# Shaping a nanobody against a class I SAM-dependent methyltransferase

The target is a class I SAM-dependent methyltransferase from Pseudomonadota, possibly one domain of it: MTDTKPITEHWTHVASQWIDWAGRPGHDAFWKYRDGLAAYVGRGTGRALEIGCGEGRVSRELKSLGYDVTASDAVTAMLDAARRADSAHRYVLADAASLPFAPASFDLVMAYNVLMDLDDMAAALRDARRVLKPGGLLFVS

The starting binder is a nanobody, numbered sequentially like the target: QVQLVESGGGLVQVGGSLRLSCVVSGSFDDFSGAGWYRQAPGKRREMVADIDIFDDANYAGSVKGRFTISRDNAKKTSYLQMNNVKPEDTGVYYCRLNQFGSYWGQGTQVTVSS

This is the structural model for those sequences.
């Protein structure tokens, strides 16, 4: 993959286009699956982490379900957009493979449509499991 | 670029109080958590207190009940309130951020006089 930029650098370059595209209702599968996501995850008041939150649309859904939401992304422009949209209770710039949280910190860890876009999916999954409480829900799409 | 600046150190009498501050510049986000460490002359750097993103705090046994860690996300600042200080609290105090775990500030000297 000699011509492939690191995934974080790529998303930094295209962040504004993604933010605009992701905000349009009905443009991709998320808008069609929103009700199913809510039904599967369920309402709750626990601590939720979204890894790779982008402009915050899944975090906003989790917040509307009652969770105490921490949104994380490796791209500053994404977190800025998520914060402007009031997407979460906390916003953290972080590499998914090296999350700055203690083990067993979250009741729900969400990695919606993001793991295949990471440089090291296995490390990110291991770290997602590390920060998830025993018996917590890991949602990967 | 993230930078950490500790301040608030100085000379304090035994039994007195002092508040240390750690200001983070170049901030992109809310705190993921912070820690305070100290190093006395001739000793290893040791953890004093840490606070996670949910404001759950942990303390070294030697300071529990006397020191309080806190943070202010709006000011990008971590605080260490030191009450009822003892001579063994003398040392250089360093702050650290969880999300940038290799980053250390330059430290701030605390000297407890009898």
């Amino acid at each position: 993959m000699t011509d492939t930029k690191p995934i974080t650098e790529h998303w930094t370059h295209v962040a504004s286009q993604w933010i605009d595209w992701a905000g349009r209702p009905g443009h991709d599968a998320f808008w069609k699956y929103r009700d199913g996501l809510a039904a599967y995850v369920g309402r709750g008041t626990g601590r939720a982490l979204e890894i790779g939150c982008g402009e915050g649309r899944v975090s906003r859904e989790l917040k509307s379900l009652g969770y105490d939401v921490t949104a994380s992304d490796a791209v500053t422009a994404m977190l800025d957009a998520a914060r402007r949209a009031d997407s979460a209770h906390r916003y953290v710039l972080a590499d998914a493979a090296s999350l700055p949280f203690a083990p067993a910190s979250f009741d729900l860890v969400m990695a919606y449509n993001v793991l295949m876009d990471l440089d090291d999916m296995a490390a990110a999954l291991r770290d997602a499991r590390r920060v998830l409480k025993p018996g917590g829900l890991l949602f990967v799409s | 670029q993230v930078q950490l600046v500790e301040s608030g150190g100085g000379l304090v009498q035994v039994g007195g109080s002092l508040r240390l501050s750690c200001v983070v510049s170049g901030s992109f986000d809310d705190f993921s958590g912070a820690g305070w460490y100290r190093q006395a002359p001739g000793k290893r750097r040791e953890m004093v207190a840490d606070i996670d993103i949910f404001d759950d705090a942990n303390y070294a046994g030697s300071v529990k009940g006397r020191f309080t860690i806190s943070r202010d996300n709006a000011k990008k600042t971590s605080y260490l309130q030191m009450n009822n200080v003892k001579p063994e609290d003398t040392g250089v105090y360093y702050c650290r951020l969880n999300q940038f775990g290799s980053y250390w500030g330059q430290g701030t000297q605390v000297t407890v006089s009898s």

Nothing here is measured: every structure and outcome is a computed prediction.

## CDR1 and CDR3 at the target's helix and loop

Problem: Binder Phe28 rests against target Thr76, while binder Phe100 has no stable contact. Does Phe28→Ile + Phe100→Met weaken predicted binding?

Solution: It is predicted to be stronger, in fact, and this variant becomes the working design. Ile28 has no steady partner, but Met100 lies against target Leu93, Ala94 and Asp95. The salt bridge to target Arg83 passes from binder Asp30 to Asp29. Flexible methionine may fit the target loop better than a rigid ring, though the mutations are not separated here.

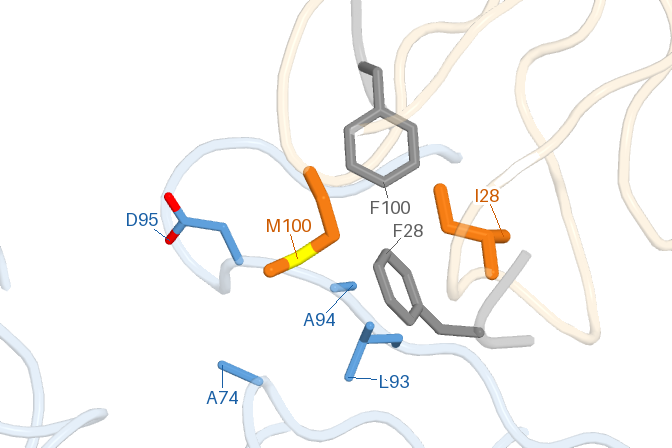
Phe28→Ile + Phe100→Met near target Ala74, Leu93, Ala94 and Asp95, with old side chains overlaid in gray, new ones in orange and target residues in blue. Dashes in these pictures mark polar contacts in a single prediction; the description keeps to bonds found in a majority of the models.

Problem: Binder Met100 touches target Leu93, Ala94 and Asp95. After Met100→Tyr, does predicted binding go down?

Solution: Yes, it goes down in the model, so methionine stays. Tyr100 holds none of those contacts. Both aromatic residues fail to settle here, suggesting that this patch suits a slimmer chain.

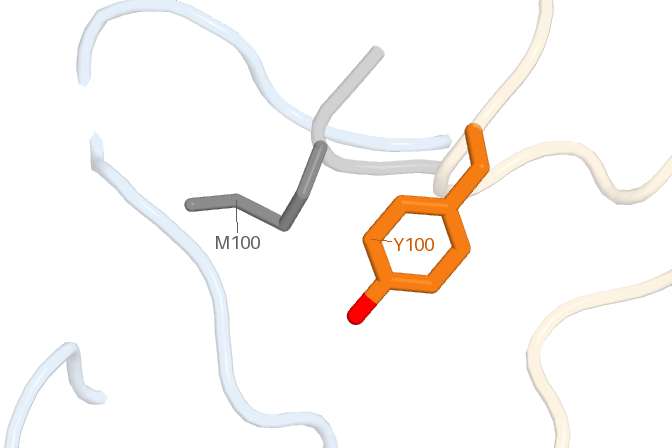
Met100→Tyr, with no target residue close enough to draw.

## The target's strands, facing CDR1 and CDR2

Problem: Binder Ser27 grazes target Leu93, and binder Phe54 sits against target Arg47, Arg90 and Phe106. Is Ser27→Arg + Phe54→Glu likely to strengthen binding?

Solution: No, it is predicted to weaken it greatly. The variant cannot be placed reliably, so its contacts are unknown. Glutamate might seem a natural partner for arginines, but it probably cannot replace a ring's broad packing surface. Arg27 may also contribute.

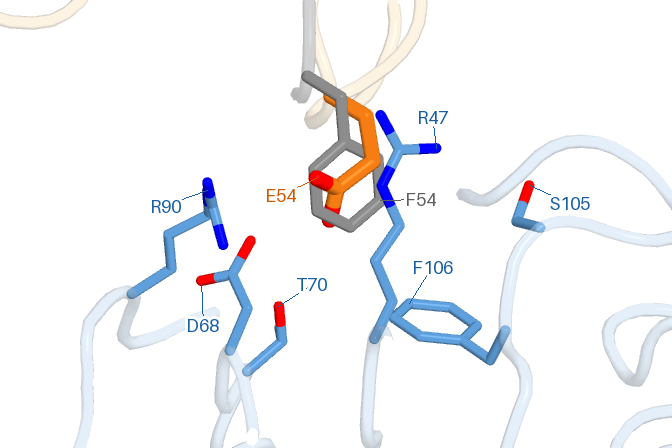
Phe54→Glu laid onto the working design's pose, near target Arg47, Arg90 and Phe106.

Problem: Binder Asp30 touches target Tyr91 and hydrogen-bonds to its backbone, while binder Phe54 meets target Arg47, Arg90 and Phe106. Is Asp30→Leu + Phe54→Glu expected to make the binder stickier?

Solution: No, it is predicted to be far less sticky, and the working design stands. Again no trustworthy pose emerges. Glu54 is the shared suspect, perhaps disfavored by nearby target Asp68, but leucine also removes a side chain that accepts hydrogen bonds.

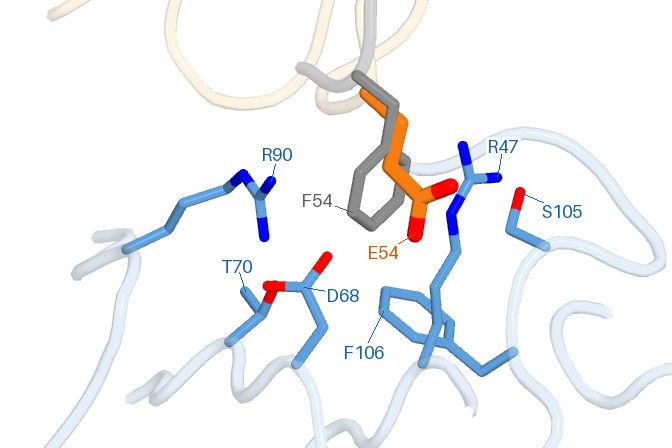
Phe54→Glu superimposed on the working design's pose, beside target Arg47, Asp68, Arg90 and Phe106.

## CDR1 between the target's helix and loop

Problem: Binder Asp29 forms a salt bridge with target Arg83. How would you characterize the effect of Asp29→Ser on the modelled bound state?

Solution: The bound state is predicted to be stabilized, and Ser29 joins the working design. It nestles against target Val92 and Leu93 and hydrogen-bonds to the Leu93 backbone. Binder Ile28 now reaches target Thr76, Leu79 and Asp80, although binder Asp56 and Gln99 lose contacts. A small, neutral side chain may let CDR1 sit against helix and strand together.

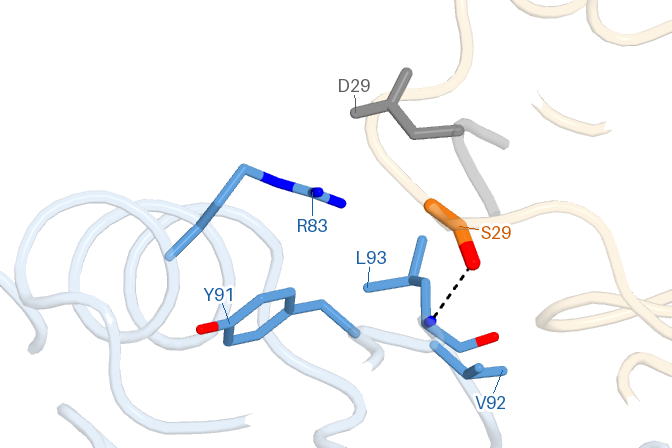
Asp29→Ser with target Arg83, Tyr91, Val92 and Leu93.

Problem: Binder Ile28 contacts target Thr76, Leu79 and Asp80, and its backbone hydrogen-bonds to Arg83. Binder Gly33 brushes target Pro100. Evaluate Ile28→Phe + Gly33→Tyr: a better, worse or equivalent predicted binder?

Solution: A worse binder is predicted. Phe28 keeps the helix contacts, but Tyr33 finds no partner. Binder Ser32 loses its hydrogen bond to target Pro100, and binder Asp52 leaves target Phe101 and Ala102. The added bulk may displace these neighbors.

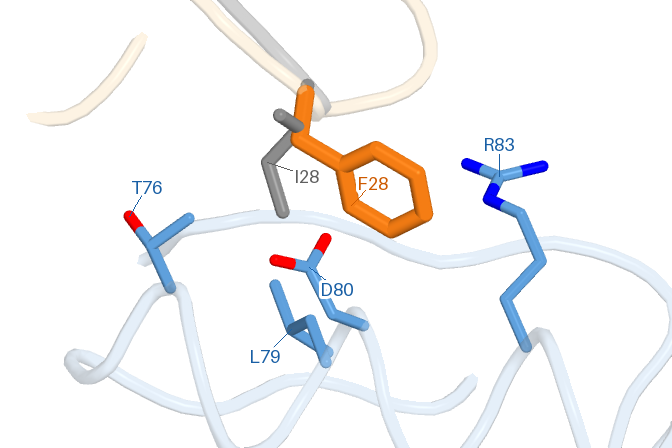
Ile28→Phe with target Thr76, Leu79, Asp80 and Arg83.

Problem: Binder Ser32 touches target Pro100 and hydrogen-bonds to its backbone, while binder Gly33 only skims it. Would Ser32→Tyr + Gly33→Asp give a weaker binder in the model?

Solution: Yes, a much weaker one is predicted. Tyr32 contacts target Val92 and Pro100 and bonds to the Leu93 backbone, while Asp33 engages nothing. Binder Asp52 and Phe54 both lose contacts, so the ring's gains may come at the expense of CDR2's fit.

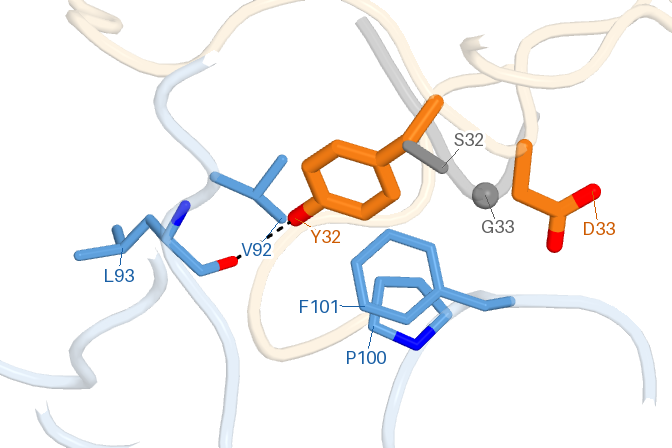
Ser32→Tyr + Gly33→Asp with target Val92, Leu93, Pro100 and Phe101.

Problem: Binder Ile28 lies along the target helix, and binder Asp52 touches target Phe101 and hydrogen-bonds to the Ala102 backbone. After Ile28→Val + Asp52→Ser, does predicted binding fall?

Solution: Yes, it is predicted to fall. Val28 keeps target Thr76 and Leu79 but misses Asp80, and Ser52 makes no lasting contact. Both side chains are shorter, so lost reach at either could explain the result.

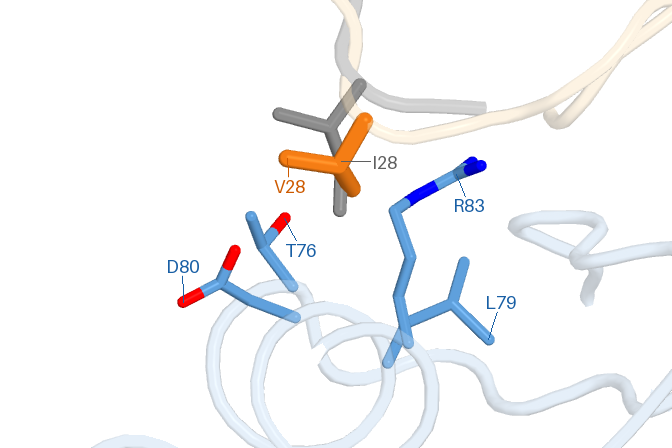
Ile28→Val with target Thr76, Leu79, Asp80 and Arg83.

Problem: Binder Ile28 covers target Thr76, Leu79 and Asp80, and binder Asp56 leans on target Ala102. Is Ile28→Lys + Asp56→Met likely to strengthen binding?

Solution: No, the prediction is weaker binding, so the working design is still the one that introduced Ser29. Lys28 keeps target Thr76 and the backbone bond to Arg83, while Met56 has no steady partner. Charged lysine probably suits target Leu79 poorly, though removing Asp56 could matter too.

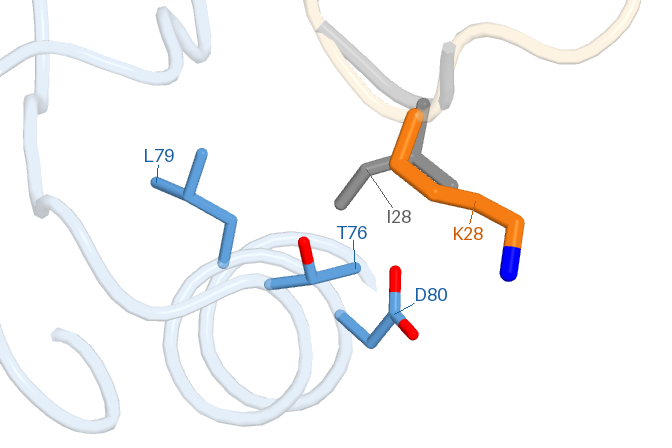
Ile28→Lys with target Thr76, Leu79 and Asp80.

## Around target Pro100

Problem: Binder Gly33 and Asn98 lightly touch target Pro100, and Asn98 also grazes target Ser98. Is Gly33→Leu + Asn98→Leu expected to make the binder stickier?

Solution: Yes, it is predicted to be stickier, and both leucines enter the working design. Leu98 packs against target Pro100, and Leu33 forms a backbone-to-backbone hydrogen bond with it. Binder Ser32 gives up its own bond there, and binder Asp52 loosens its hold. Proline's nonpolar ring plausibly prefers leucine to asparagine, but neither mutation is tested alone.

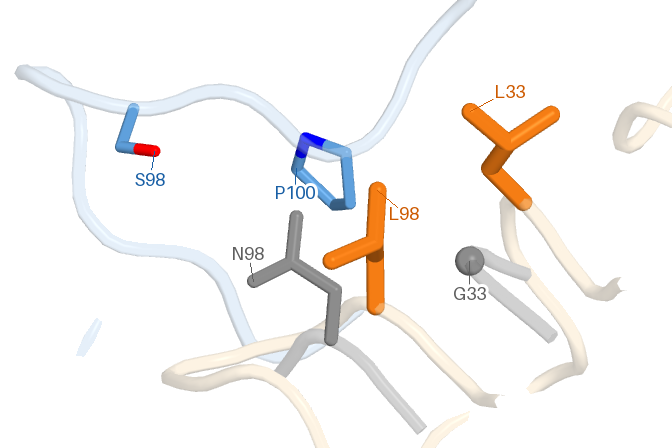
Gly33→Leu + Asn98→Leu with target Ser98 and Pro100.

Problem: Binder Leu33 and Leu98 both engage target Pro100. What does Leu33→Tyr + Leu98→Asn do to the modelled bound state?

Solution: It is predicted to be destabilized, so the leucines stay. Neither replacement holds on to the target, which supports the inference that contact around this proline matters.

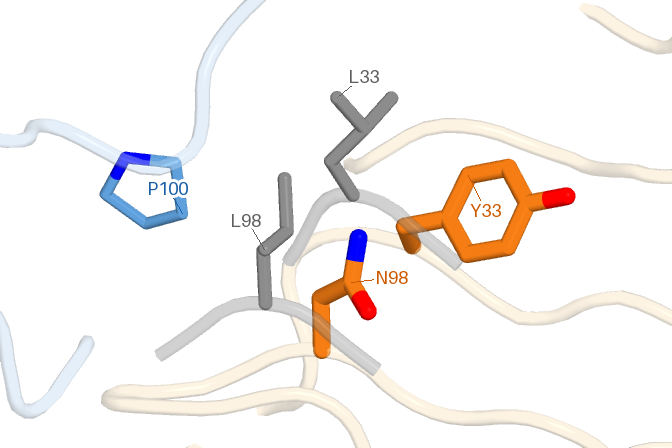
Leu33→Tyr + Leu98→Asn with target Pro100.

## The strand edge and CDR2

Problem: Binder Asp30 now forms a salt bridge with target Arg83. It also rests on target Tyr91, bonding to that residue's backbone through both its own backbone and its side chain. Evaluate Asp30→Val: better, worse or equivalent in the model?

Solution: A far worse binder is predicted. Val30 touches only target Val92, and binder Ile28 loses much of its helix contact. This single mutation suggests that aspartate's polar bonds position the surrounding loop, which a nonpolar side chain cannot do in the same way.

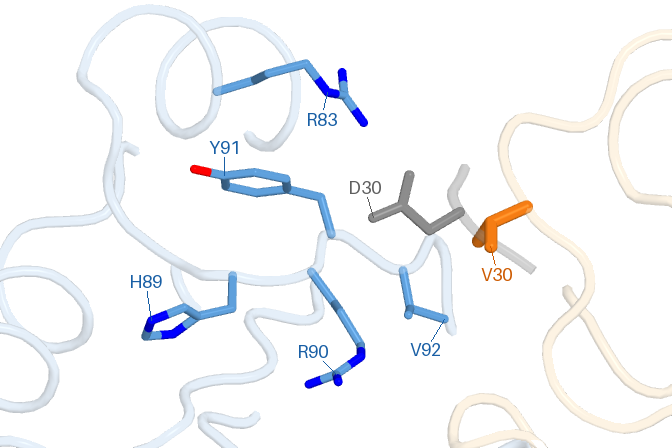
Asp30→Val with target Arg83, Tyr91 and Val92.

Problem: Binder Asp52 now only brushes target Ala102 and Ser105. Might Asp52→Glu make a weaker predicted binder?

Solution: Yes, it is computed to be weaker. Glu52 keeps the charge but has no stable contact. Its extra length may be awkward, though the contacts do not explain the loss.

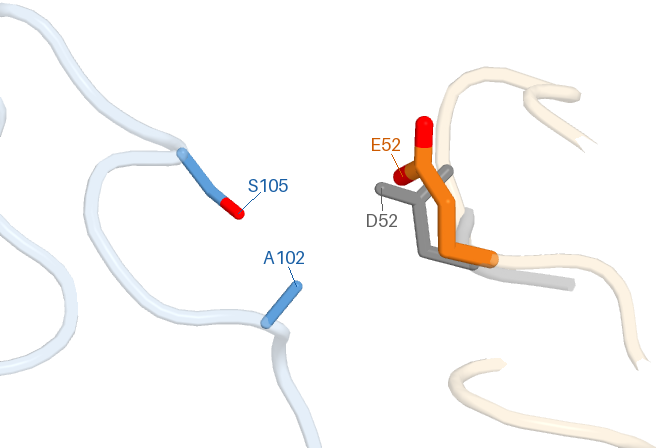
Asp52→Glu with target Ala102 and Ser105.

Problem: Binder Ala57 has no regular contact with the target. After Ala57→Thr, does predicted binding drop?

Solution: No, it stays about level in the model, and the working design keeps alanine. Thr57 makes no steady contact either, which probably explains the indifference.

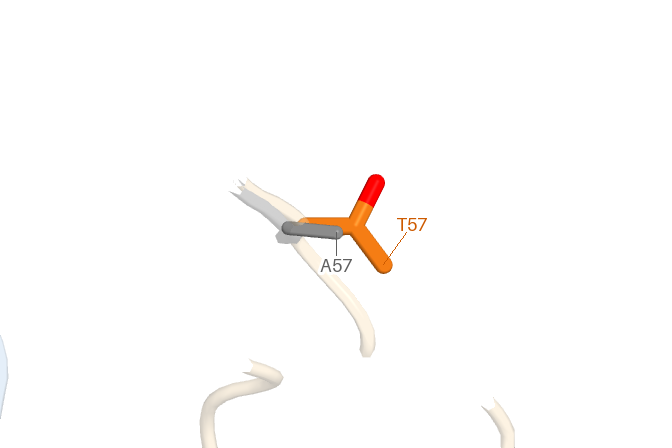
Ala57→Thr, with no target residue near enough to show.

Problem: Binder Asp30 holds target Arg83 and Tyr91, and binder Phe54 lies against target Arg47, Arg90 and Phe106. Is Asp30→Asn + Phe54→His likely to strengthen binding?

Solution: No, much weaker binding is predicted, and no dependable pose is found. The shapes are roughly preserved, but asparagine lacks the charge and histidine is smaller and more polar than phenylalanine. Either difference could be responsible.

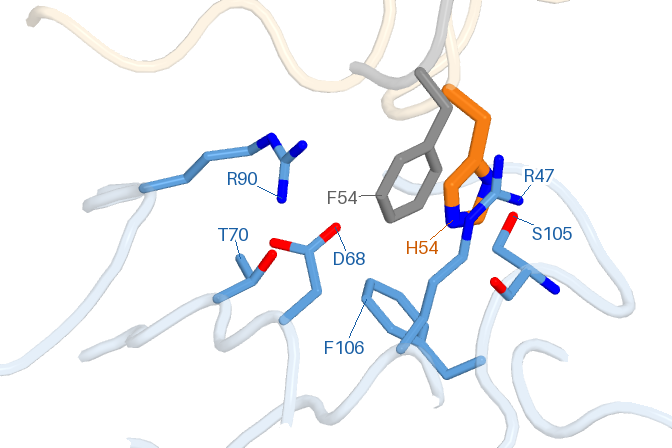
Phe54→His laid onto the working design's pose, near target Arg47, Arg90 and Phe106.

## Along CDR1

Problem: Binder Ile28 engages target Thr76, Leu79, Asp80 and Arg83, and binder Ser32 touches target Pro100. Is Ile28→Phe + Ser32→Asn expected to make the binder stickier?

Solution: No, it is predicted to be far less sticky. Phe28 retains only target Thr76, while Asn32 meets target Val92 and Pro100. Phenylalanine keeps the helix contacts in an earlier variant containing Ser32, so enlarging position 32 may be shifting the loop.

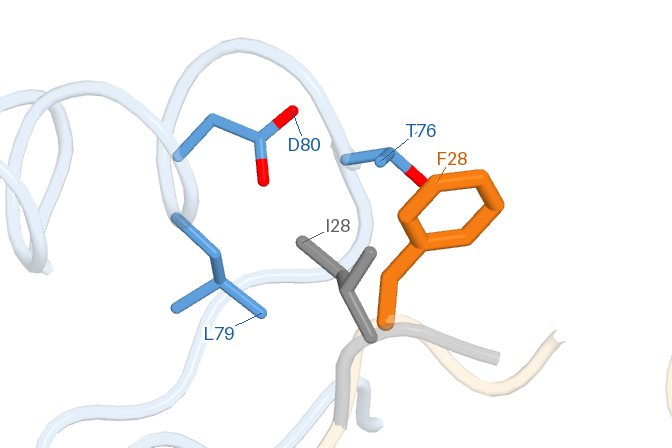
Ile28→Phe with target Thr76, Leu79 and Asp80.

Problem: Binder Phe31 just grazes target Val92, and binder Ala34 has no steady target contact. How would you describe the effect of Phe31→Ile + Ala34→Ile on the modelled bound state?

Solution: It is predicted to be stabilized, and both mutations are kept. Neither isoleucine steadily touches the target, so the contacts offer no explanation. Better packing within the nanobody is one possibility.

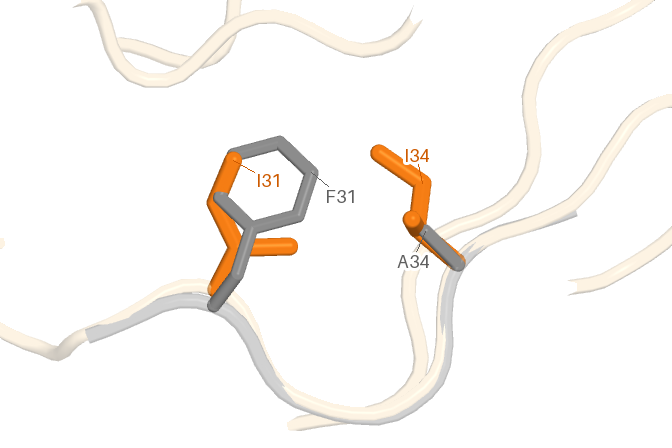
Phe31→Ile + Ala34→Ile, with no target residue close enough to draw.

## The whole interface

This working design is the best overall and is predicted to bind far better than the start. It carries Phe28→Ile + Asp29→Ser + Phe31→Ile + Gly33→Leu + Ala34→Ile + Asn98→Leu + Phe100→Met.

Its sequence is: QVQLVESGGGLVQVGGSLRLSCVVSGSISDISLIGWYRQAPGKRREMVADIDIFDDANYAGSVKGRFTISRDNAKKTSYLQMNNVKPEDTGVYYCRLLQMGSYWGQGTQVTVSS

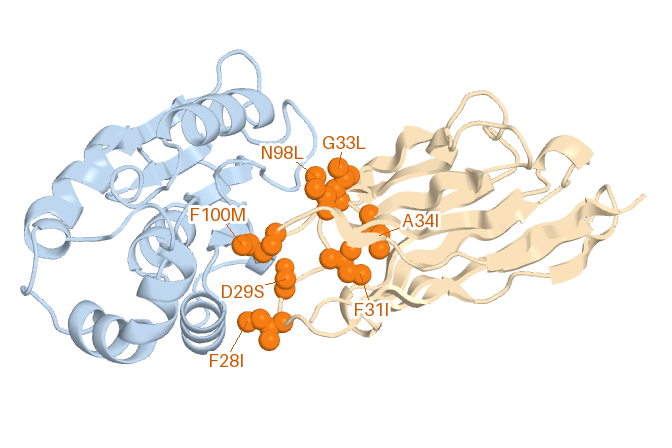
The final complex, with the target pale blue, the binder pale orange and side chains that differ from the start as orange spheres.

The predictions favor a binder whose CDR1 spans the target's helix and strand edge. That means isoleucine at 28 against target Thr76, Leu79 and Asp80, a small hydrogen-bonding serine at 29 beside target Leu93, and especially aspartate at 30 for target Arg83 and Tyr91.

Around this polar center they favor nonpolar packing: phenylalanine at 54 against target Arg47, Arg90 and Phe106, leucine at 98 on target Pro100, and flexible methionine at 100 along target Leu93 to Asp95. Binder Leu33, Ile31 and Ile34 are also favored, although their evidence, like that for positions 28, 54 and 98, comes from paired mutations.

The predictions argue directly against valine at binder position 30, glutamate at 52 and tyrosine at 100. Less directly, they discourage polar replacements at 54, larger side chains at 32, and tyrosine or aspartate at 33.